# Engineering a nanobody against an HPt domain-containing protein

The target is an HPt domain-containing protein from Oxalobacteraceae.

Target sequence: MSDTPRSHTDDDVFSVTTLLKYMGNDDKALAIVSKIVRDACAPGREPLDLARSALAEGRLPEAGKIFHGLRGSIGNLGAKRLVTAALALEQAILARDAAAIPALLTAVETEYDAVLTAAAGWLDAHPLPAPPA

Starting nanobody, numbered sequentially along its chain: EVQLVESGGGLVQPGGSLRLSCAASGFSFGVIFTAWYRQAPGKGRELVAGIVRNGLTLYADSVKGRFTISRDNAKNTLYLQMNSLRPEDTAVYYCAALTGGPVNYLPEEHWGQGTLVTVSS

Predicted starting complex, target first:
Amino acid sequence: MSDTPRSHTDDDVFSVTTLLKYMGNDDKALAIVSKIVRDACAPGREPLDLARSALAEGRLPEAGKIFHGLRGSIGNLGAKRLVTAALALEQAILARDAAAIPALLTAVETEYDAVLTAAAGWLDAHPLPAPPA
Amino acid sequence: EVQLVESGGGLVQPGGSLRLSCAASGFSFGVIFTAWYRQAPGKGRELVAGIVRNGLTLYADSVKGRFTISRDNAKNTLYLQMNSLRPEDTAVYYCAALTGGPVNYLPEEHWGQGTLVTVSS
Repeated sequence: MSDTPRSHTDDDVFSVTTLLKYMGNDDKALAIVSKIVRDACAPGREPLDLARSALAEGRLPEAGKIFHGLRGSIGNLGAKRLVTAALALEQAILARDAAAIPALLTAVETEYDAVLTAAAGWLDAHPLPAPPA
Repeated sequence: EVQLVESGGGLVQPGGSLRLSCAASGFSFGVIFTAWYRQAPGKGRELVAGIVRNGLTLYADSVKGRFTISRDNAKNTLYLQMNSLRPEDTAVYYCAALTGGPVNYLPEEHWGQGTLVTVSS
């Protein structure tokens, strides 16, 4: 039997379905969730650039705080894959596992970029509607 | 763990006022949204009013202008001031919070047990 590979689920990369449902799943909810998404993604790659600098200079506690902050700010957007990757990197930093850090950093950067892309796509697909007549 | 306890419900005449309170504890993670929901007999639960961490507020159209949500951060308490009450506002009112999970930071729902508001002559 020929199987189509399981489709890549956007729910593990980015999902605001819970936020929308909880807030009433209407135009008011959409406006608020859109602002939450824009505000969370507004820094772009700046946190990654700062964290890479900190790691390159051996400032491990500083880098760890940045990735912890990313889990807090982006996890609310249902970014399960990013949160998993960031937690693994934070654990390696805490353990001072220098050999593991480069590959784990690459994984975090890949998932963070995937979130930014999915969030931009979501915003484009869900423009704020005009008020009813 | 988050715990939410409502109070302030009761019997009131049409046109009257009540103030609901929700004492919150156990917020060890960022709160995303706090809100009051209500469920009338035989109906589904509906959002009444909510407040986002950044201060933005939501109101159901049926209560806008009559109800006011507010939060006292020092007391960790959410309030719903209900004015100009109508018989159709009769419901069990629930306090709710949406927070980040302790490990994964993904959104988690938390609910109180509810407080009854009856608007009747």

Every structure and every shift in binding described here is a computed prediction, not a measurement.

## CDR3 and CDR2 against the target helices

The first mutant combines two CDR3 changes, Tyr105Gly and Glu109Pro. Tyr105 hydrogen-bonds to target His68 and lies against His68, Arg71 and Gly72, while Glu109 rests on target Tyr22. The pair is predicted to be highly favorable for binding, and this mutant becomes the incumbent, the design on which further changes are made and judged.

Gly105 only grazes the target around Gly75 and Lys80, and Pro109 stays on Tyr22. Binder Phe29 now reaches target Gly72, and Pro102 gains a backbone hydrogen bond to target Arg71, although binder Phe33, Ala96 and Ala97 lose contact with Tyr22. A flexible glycine and a constrained proline may let the loop settle differently, but this mutant cannot separate their contributions.

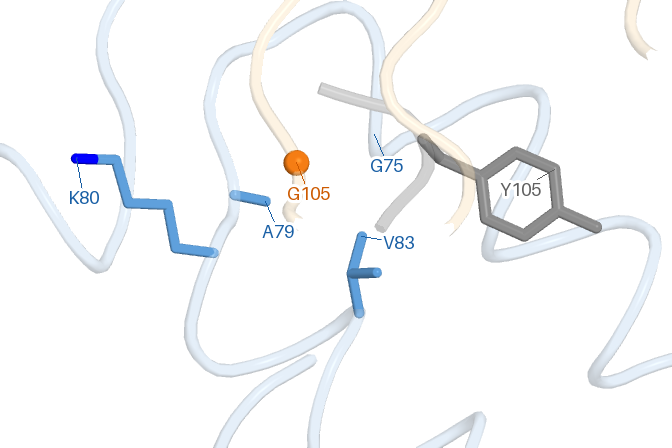
Tyr105Gly near target Gly75, Ala79, Lys80 and Val83, with the old binder overlaid on the new pose, the old side chain gray, the new residue orange and target residues blue. Each close-up shows one of several predicted models, with close polar atoms joined by dashes; the description keeps to bonds found in a majority of the models.

Arg53Asn shortens a CDR2 side chain that only brushes target Asn76. The model indicates that it leaves the interface about as strong as before, and the incumbent stays. Asn53 makes no persistent contact, which suggests that the arginine's reach and charge contribute little.

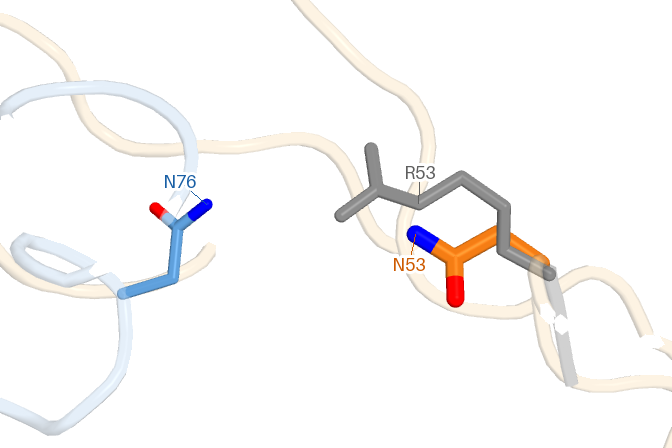
Arg53Asn shown with target Asn76.

The next mutant pairs Leu56Glu in CDR2 with Pro109Tyr in CDR3, replacing residues that lie against target Lys35 and Tyr22, respectively. With these changes, predicted affinity falls sharply, and neither is kept.

Glu56 forms a salt bridge with Lys35, and Tyr109 touches target Tyr22 and Met23, but framework Trp111 loses its contact with Tyr22. The salt bridge may not repay the cost of stripping water from its charges, or the tyrosine may crowd its neighbors. Either change could be responsible.

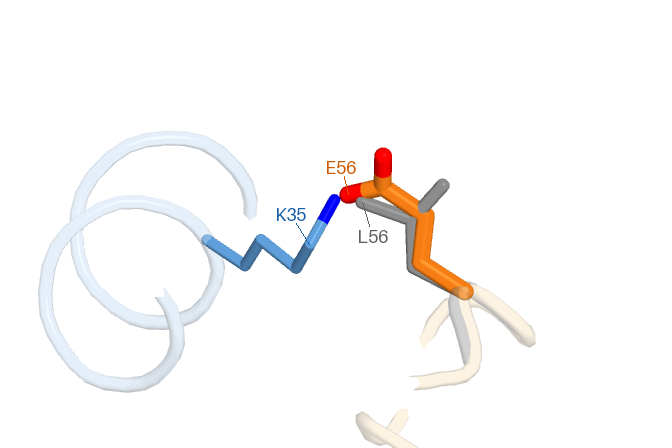
Leu56Glu beside target Lys35, with the old binder overlaid on the new pose.

## The three loops around target Tyr22, Ile32 and Asn76

Phe29Gln removes a CDR1 ring that covers target His68, Arg71 and Gly72. It appears to have little effect on predicted binding and is not adopted. Gln29 finds no lasting contact, and binder Pro107 loses touch with target Asn76. The contacts do not explain why these losses are tolerated.

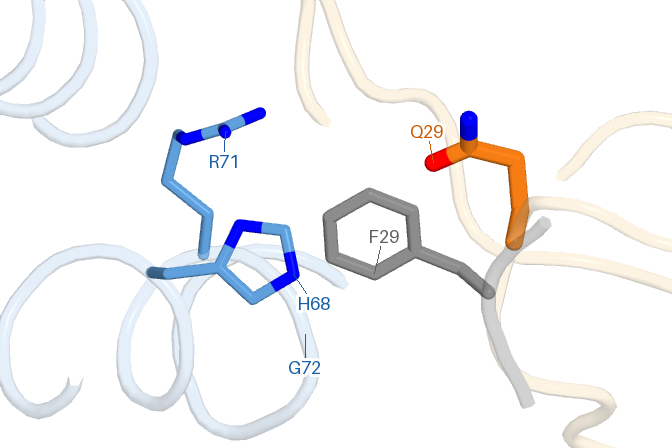
Phe29Gln shown with target His68, Arg71 and Gly72.

Pro109Asn puts a small, neutral amide where the CDR3 proline meets target Tyr22. The computed result is a mutant that binds about as well as the incumbent, so proline remains. Asn109 still touches Tyr22, although binder Trp111 no longer does and Pro107 leaves target Asn76. The proline ring itself therefore seems dispensable.

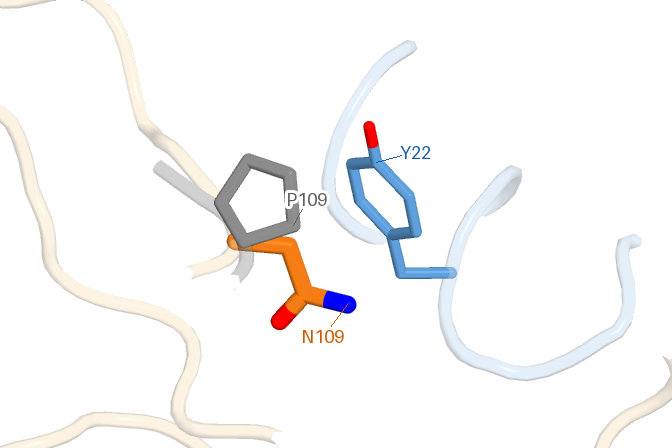
Pro109Asn beside target Tyr22.

Val52Leu enlarges a CDR2 residue seated on target Ile32 and Ile36. The change is predicted to be unfavorable for binding and is set aside. Leu52 touches the same isoleucines, while framework Trp111 loses target Tyr22. Valine may already fill the available space, so that an extra carbon shifts the binder without finding a new partner.

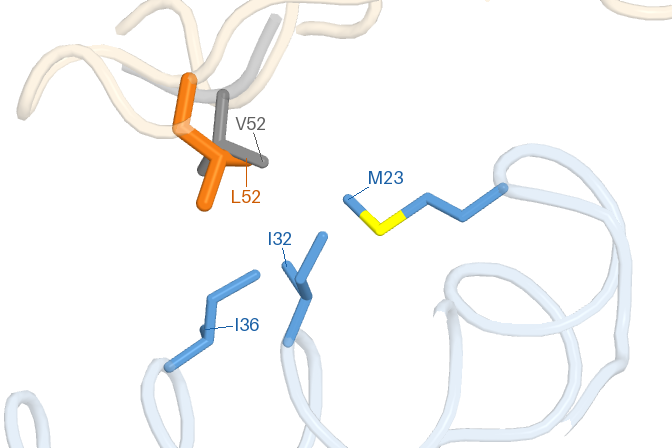
Val52Leu shown with target Met23, Ile32 and Ile36.

Gly100Gln adds a side chain at a CDR3 position that makes only glancing contact with target Asn76. In the model, the strength of the interface is essentially unchanged, and glycine is retained. Gln100 lies against target Gly72 and Asn76 and hydrogen-bonds to the Gly72 backbone, while binder Leu106 gains target Gly78. However, the backbone hydrogen bond from binder Pro102 to target Arg71 disappears, so gains and losses may cancel.

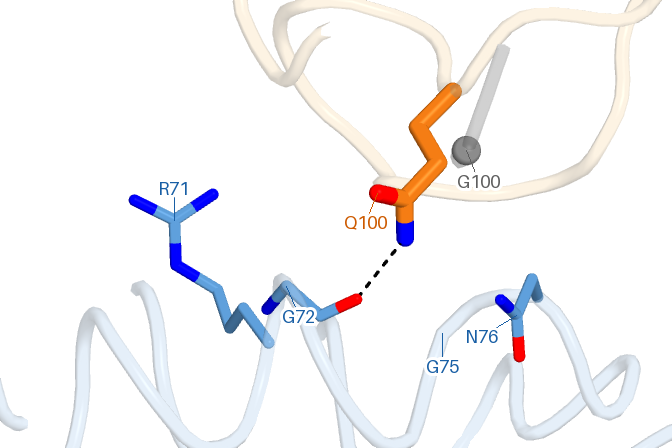
Gly100Gln shown with target Arg71, Gly72, Gly75 and Asn76.

Pro107Leu replaces a CDR3 proline that rests on target Leu19 and Asn76. Through this change, predicted affinity rises, and the mutant becomes the incumbent.

Leu107 keeps those partners and also reaches target Thr18. Binder Tyr59 gains a backbone hydrogen bond to target Lys28, and Asn104 takes over from Pro102 in bonding to target Arg71. The longer aliphatic side chain probably fills this patch more fully, and releasing the proline's constraint may also help the loop adjust.

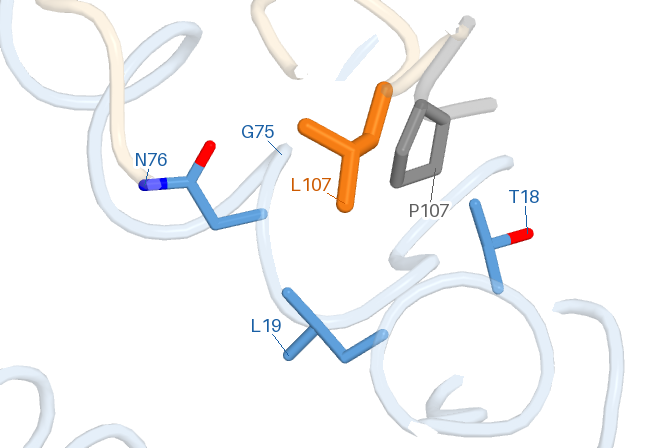
Pro107Leu shown with target Thr18, Leu19, Gly75 and Asn76.

## CDR1 and CDR3 at target Met23 and Arg71

Phe33Val shrinks the CDR1 side chain that lies on target Met23. It appears to impair modelled binding and is not kept. Val33 still touches Met23, as binder Leu58 now does, but framework Tyr37 loses its packing against target Tyr22, and CDR3 Leu98 loses target Leu19. The large ring may support a hydrophobic cluster that extends beyond its own direct contact.

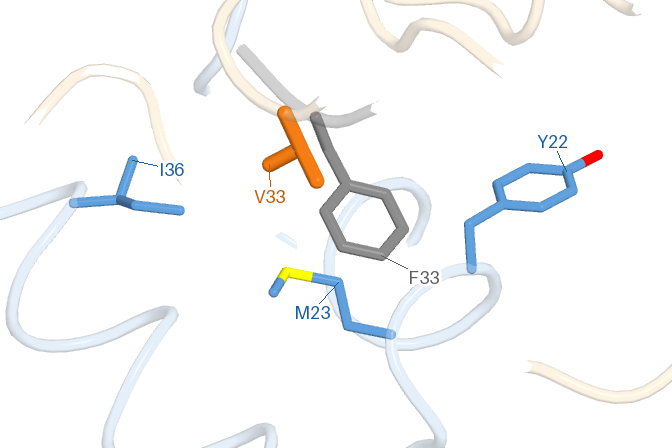
Phe33Val shown with target Tyr22, Met23 and Ile36.

Asn104Thr alters a CDR3 residue whose backbone hydrogen-bonds to target Arg71. The prediction for this mutant is about equal binding, and the incumbent stands. Thr104 preserves the bond, as is reasonable for an interaction that does not use the side chain. Elsewhere, binder Val103 also bonds to Arg71 and Leu58 gains target Met23, while framework Asp61 loses its salt bridge to target Lys28.

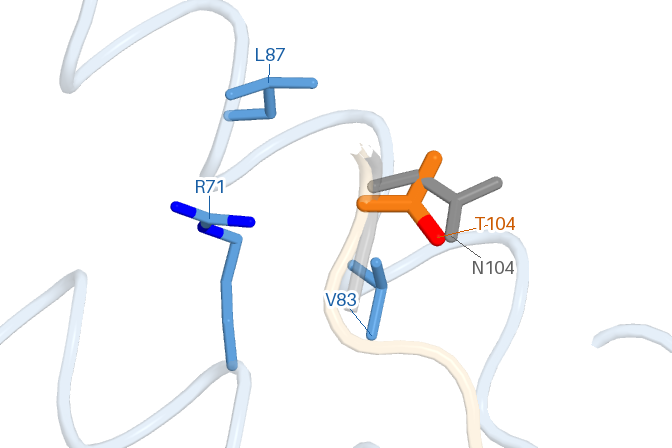
Asn104Thr shown with target Arg71, Val83 and Leu87.

Phe33Thr exchanges the ring on target Met23 for a small, polar side chain. The change is predicted to be strongly unfavorable for binding, and phenylalanine stays. The mutant cannot be placed reliably on the target, so its contacts are unknown. Threonine resembles valine in shape but carries a hydroxyl group, which suggests that polarity here adds to the cost of lost bulk.

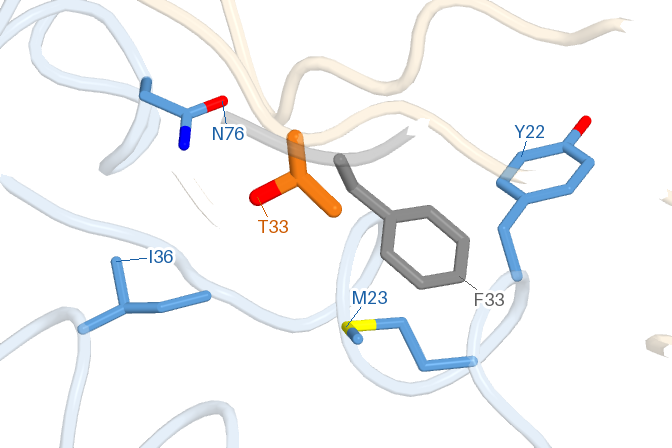
Phe33Thr shown with target Tyr22, Met23, Ile36 and Asn76.

Phe29Ser puts a short side chain in place of the ring over target His68, Arg71 and Gly72. The model finds a weaker interface, and the change is dropped. Ser29 has no stable partner, and the backbone hydrogen bonds from binder Tyr59 to target Lys28 and from binder Asn104 to target Arg71 are lost. Since glutamine is tolerated, losing the ring is an incomplete explanation. Serine's smaller size may matter, or the incumbent with Leu107 may depend more on Phe29.

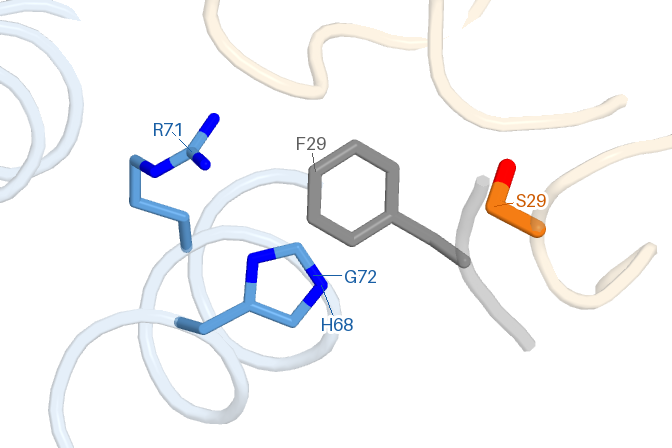
Phe29Ser shown with target His68, Arg71 and Gly72.

## The surface spanning target Lys80, Leu19 and Tyr22

Leu106Pro changes the CDR3 residue that lies across target Lys80 and Val83. With proline in place, computed affinity falls, and the incumbent is unchanged. Pro106 only skims Lys80, and binder Phe29 loses target His68, Arg71 and Gly72, although Leu58 gains target Met23. Proline probably both removes useful nonpolar surface and bends the loop enough to disturb the seating of CDR1.

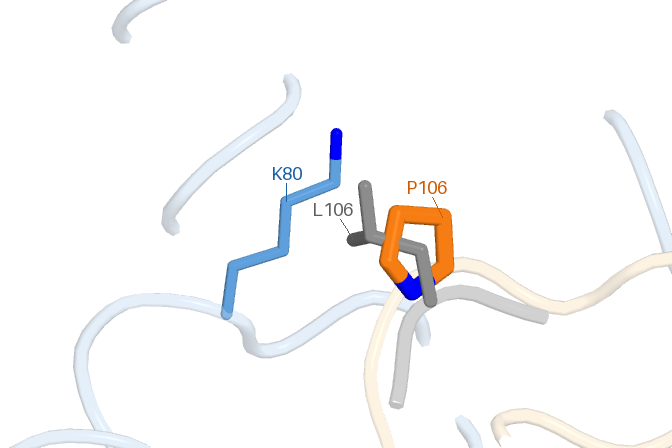
Leu106Pro near target Lys80, with the old binder overlaid on the new pose.

The next mutant combines Phe29Thr, at the contact with target His68, Arg71 and Gly72, and Leu107Ser, at the contact with target Thr18, Leu19 and Asn76. Together they appear to impair predicted binding severely, and neither is carried forward.

Thr29 makes no sustained contact, Ser107 scarcely reaches Thr18, and binder Leu106 loses target Lys80. The backbone bond to Arg71 moves from binder Asn104 to Pro102, and binder Gly100 gains one to Asn76. Losing hydrophobic packing is the likely cost, though it cannot be apportioned between the changes.

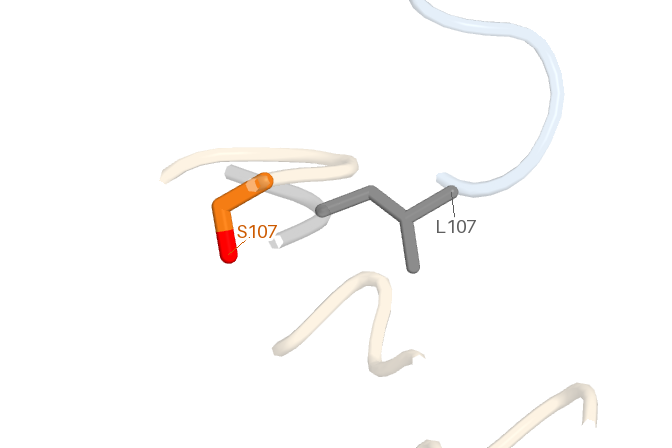
Leu107Ser with the old binder overlaid on the new pose and no target residue near enough to draw.

Leu106Phe places an aromatic ring where leucine meets target Lys80 and Val83. The result is a mutant predicted to bind better, and it becomes the incumbent. Phe106 keeps the same partners, and binder Leu58 gains target Met23. A lysine side chain is largely hydrocarbon below its charged tip, so the broad ring may cover it and the nearby valine more effectively than leucine does.

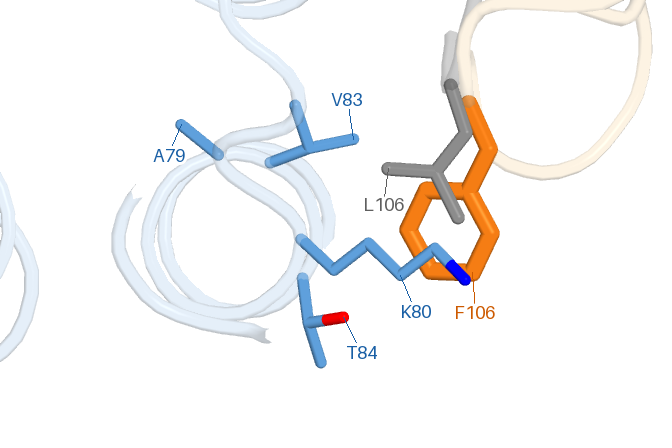
Leu106Phe shown with target Ala79, Lys80, Val83 and Thr84.

Ile32Gln alters the binder's own Ile32, in CDR1, which sits among target Leu19, Ile36 and Asn76. The change is computed to be unfavorable for binding, so isoleucine remains. Gln32 keeps Ile36 and Asn76 but loses Leu19. An amide that gains no hydrogen bond to the target is probably a poor match for this largely nonpolar site.

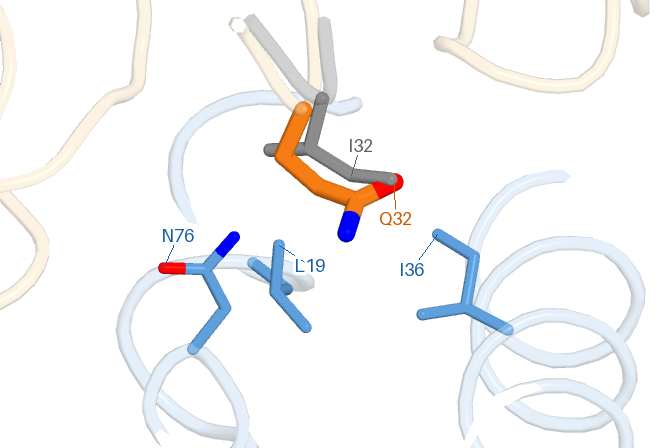
Binder Ile32Gln shown with target Leu19, Ile36 and Asn76.

Pro109Glu restores the starting residue where proline rests on target Tyr22. According to the model, it greatly weakens the interface, and it is rejected.

Glu109 touches Tyr22 and even hydrogen-bonds to it, and framework Lys64 is no longer close to the like charge of target Lys28. However, binder Ser28 loses a backbone hydrogen bond to target His68, and binder Ile32 loses target Ile36. Because neutral asparagine is tolerated in an earlier incumbent, glutamate's charge or length is a plausible cause. This reversal suggests that Glu109Pro contributes to the first mutant's gain.

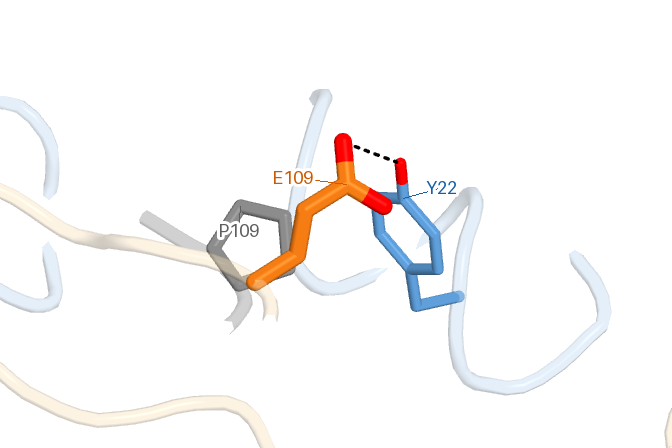
Pro109Glu beside target Tyr22.

Leu107Phe enlarges the CDR3 side chain nestled against target Thr18, Leu19 and Asn76. With this change, predicted affinity drops steeply, and leucine is kept. Phe107 retains Thr18 and Asn76 but trades Leu19 for target Leu77 and Gly78. Binder Ser28 and Asn104 lose their backbone hydrogen bonds to the target, and Phe106 loses target Lys80. The ring seems too bulky for the space that leucine fills, and may displace the surrounding contacts.

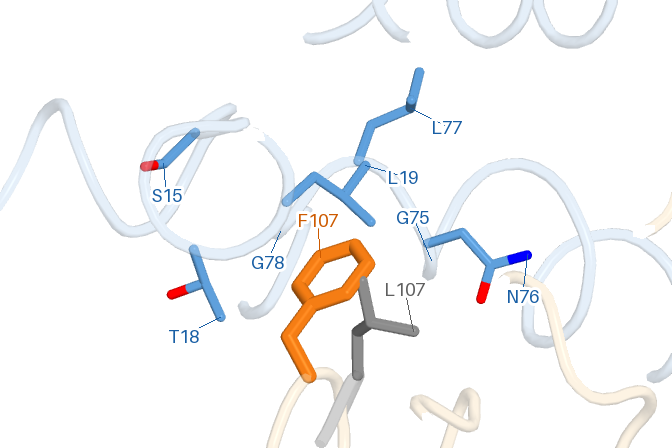
Leu107Phe shown with target Ser15, Thr18, Leu19, Gly75, Asn76, Leu77 and Gly78.

## The interface as a whole

The best design carries Tyr105Gly, Leu106Phe, Pro107Leu and Glu109Pro, all in CDR3. It is predicted to bind far better than the starting nanobody, and its interface is modelled with confidence.

Final sequence: EVQLVESGGGLVQPGGSLRLSCAASGFSFGVIFTAWYRQAPGKGRELVAGIVRNGLTLYADSVKGRFTISRDNAKNTLYLQMNSLRPEDTAVYYCAALTGGPVNGFLEPHWGQGTLVTVSS

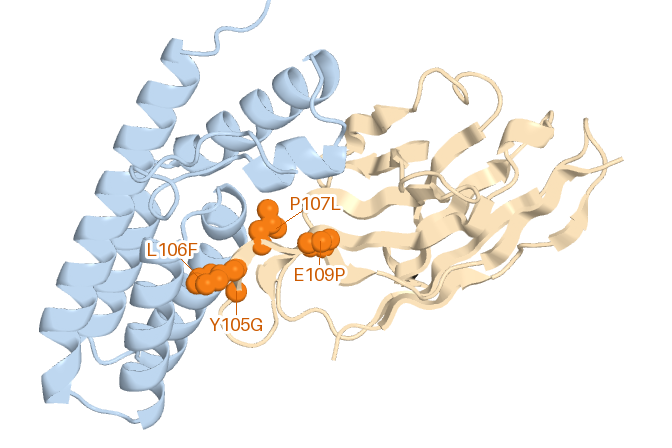
The final complex, with the target pale blue, the binder pale orange and side chains that differ from the start as orange spheres.

The predictions favor hydrophobic side chains sized to each patch of this target. In CDR3, these are phenylalanine at 106 over target Lys80 and Val83, and leucine at 107 against target Thr18, Leu19 and Asn76. Binder position 109 suits a compact, uncharged residue beside target Tyr22. Glycine at 105 accompanies these gains but is never tested alone.

In the other loops, the predictions favor isoleucine at 32 against target Leu19 and Ile36, phenylalanine at 33 on target Met23, and valine at 52 on target Ile32 and Ile36. Phenylalanine is a sound choice at binder position 29, though glutamine is tolerated in one background. The changes tried at 53, 100 and 104 make little difference.

The predictions disfavor small residues at binder position 33, serine at 29, glutamine at 32, proline at 106, glutamate at 109, and more bulk than valine at 52 or leucine at 107. An added hydrogen bond or salt bridge does not ensure better predicted binding, particularly when the surrounding packing is lost.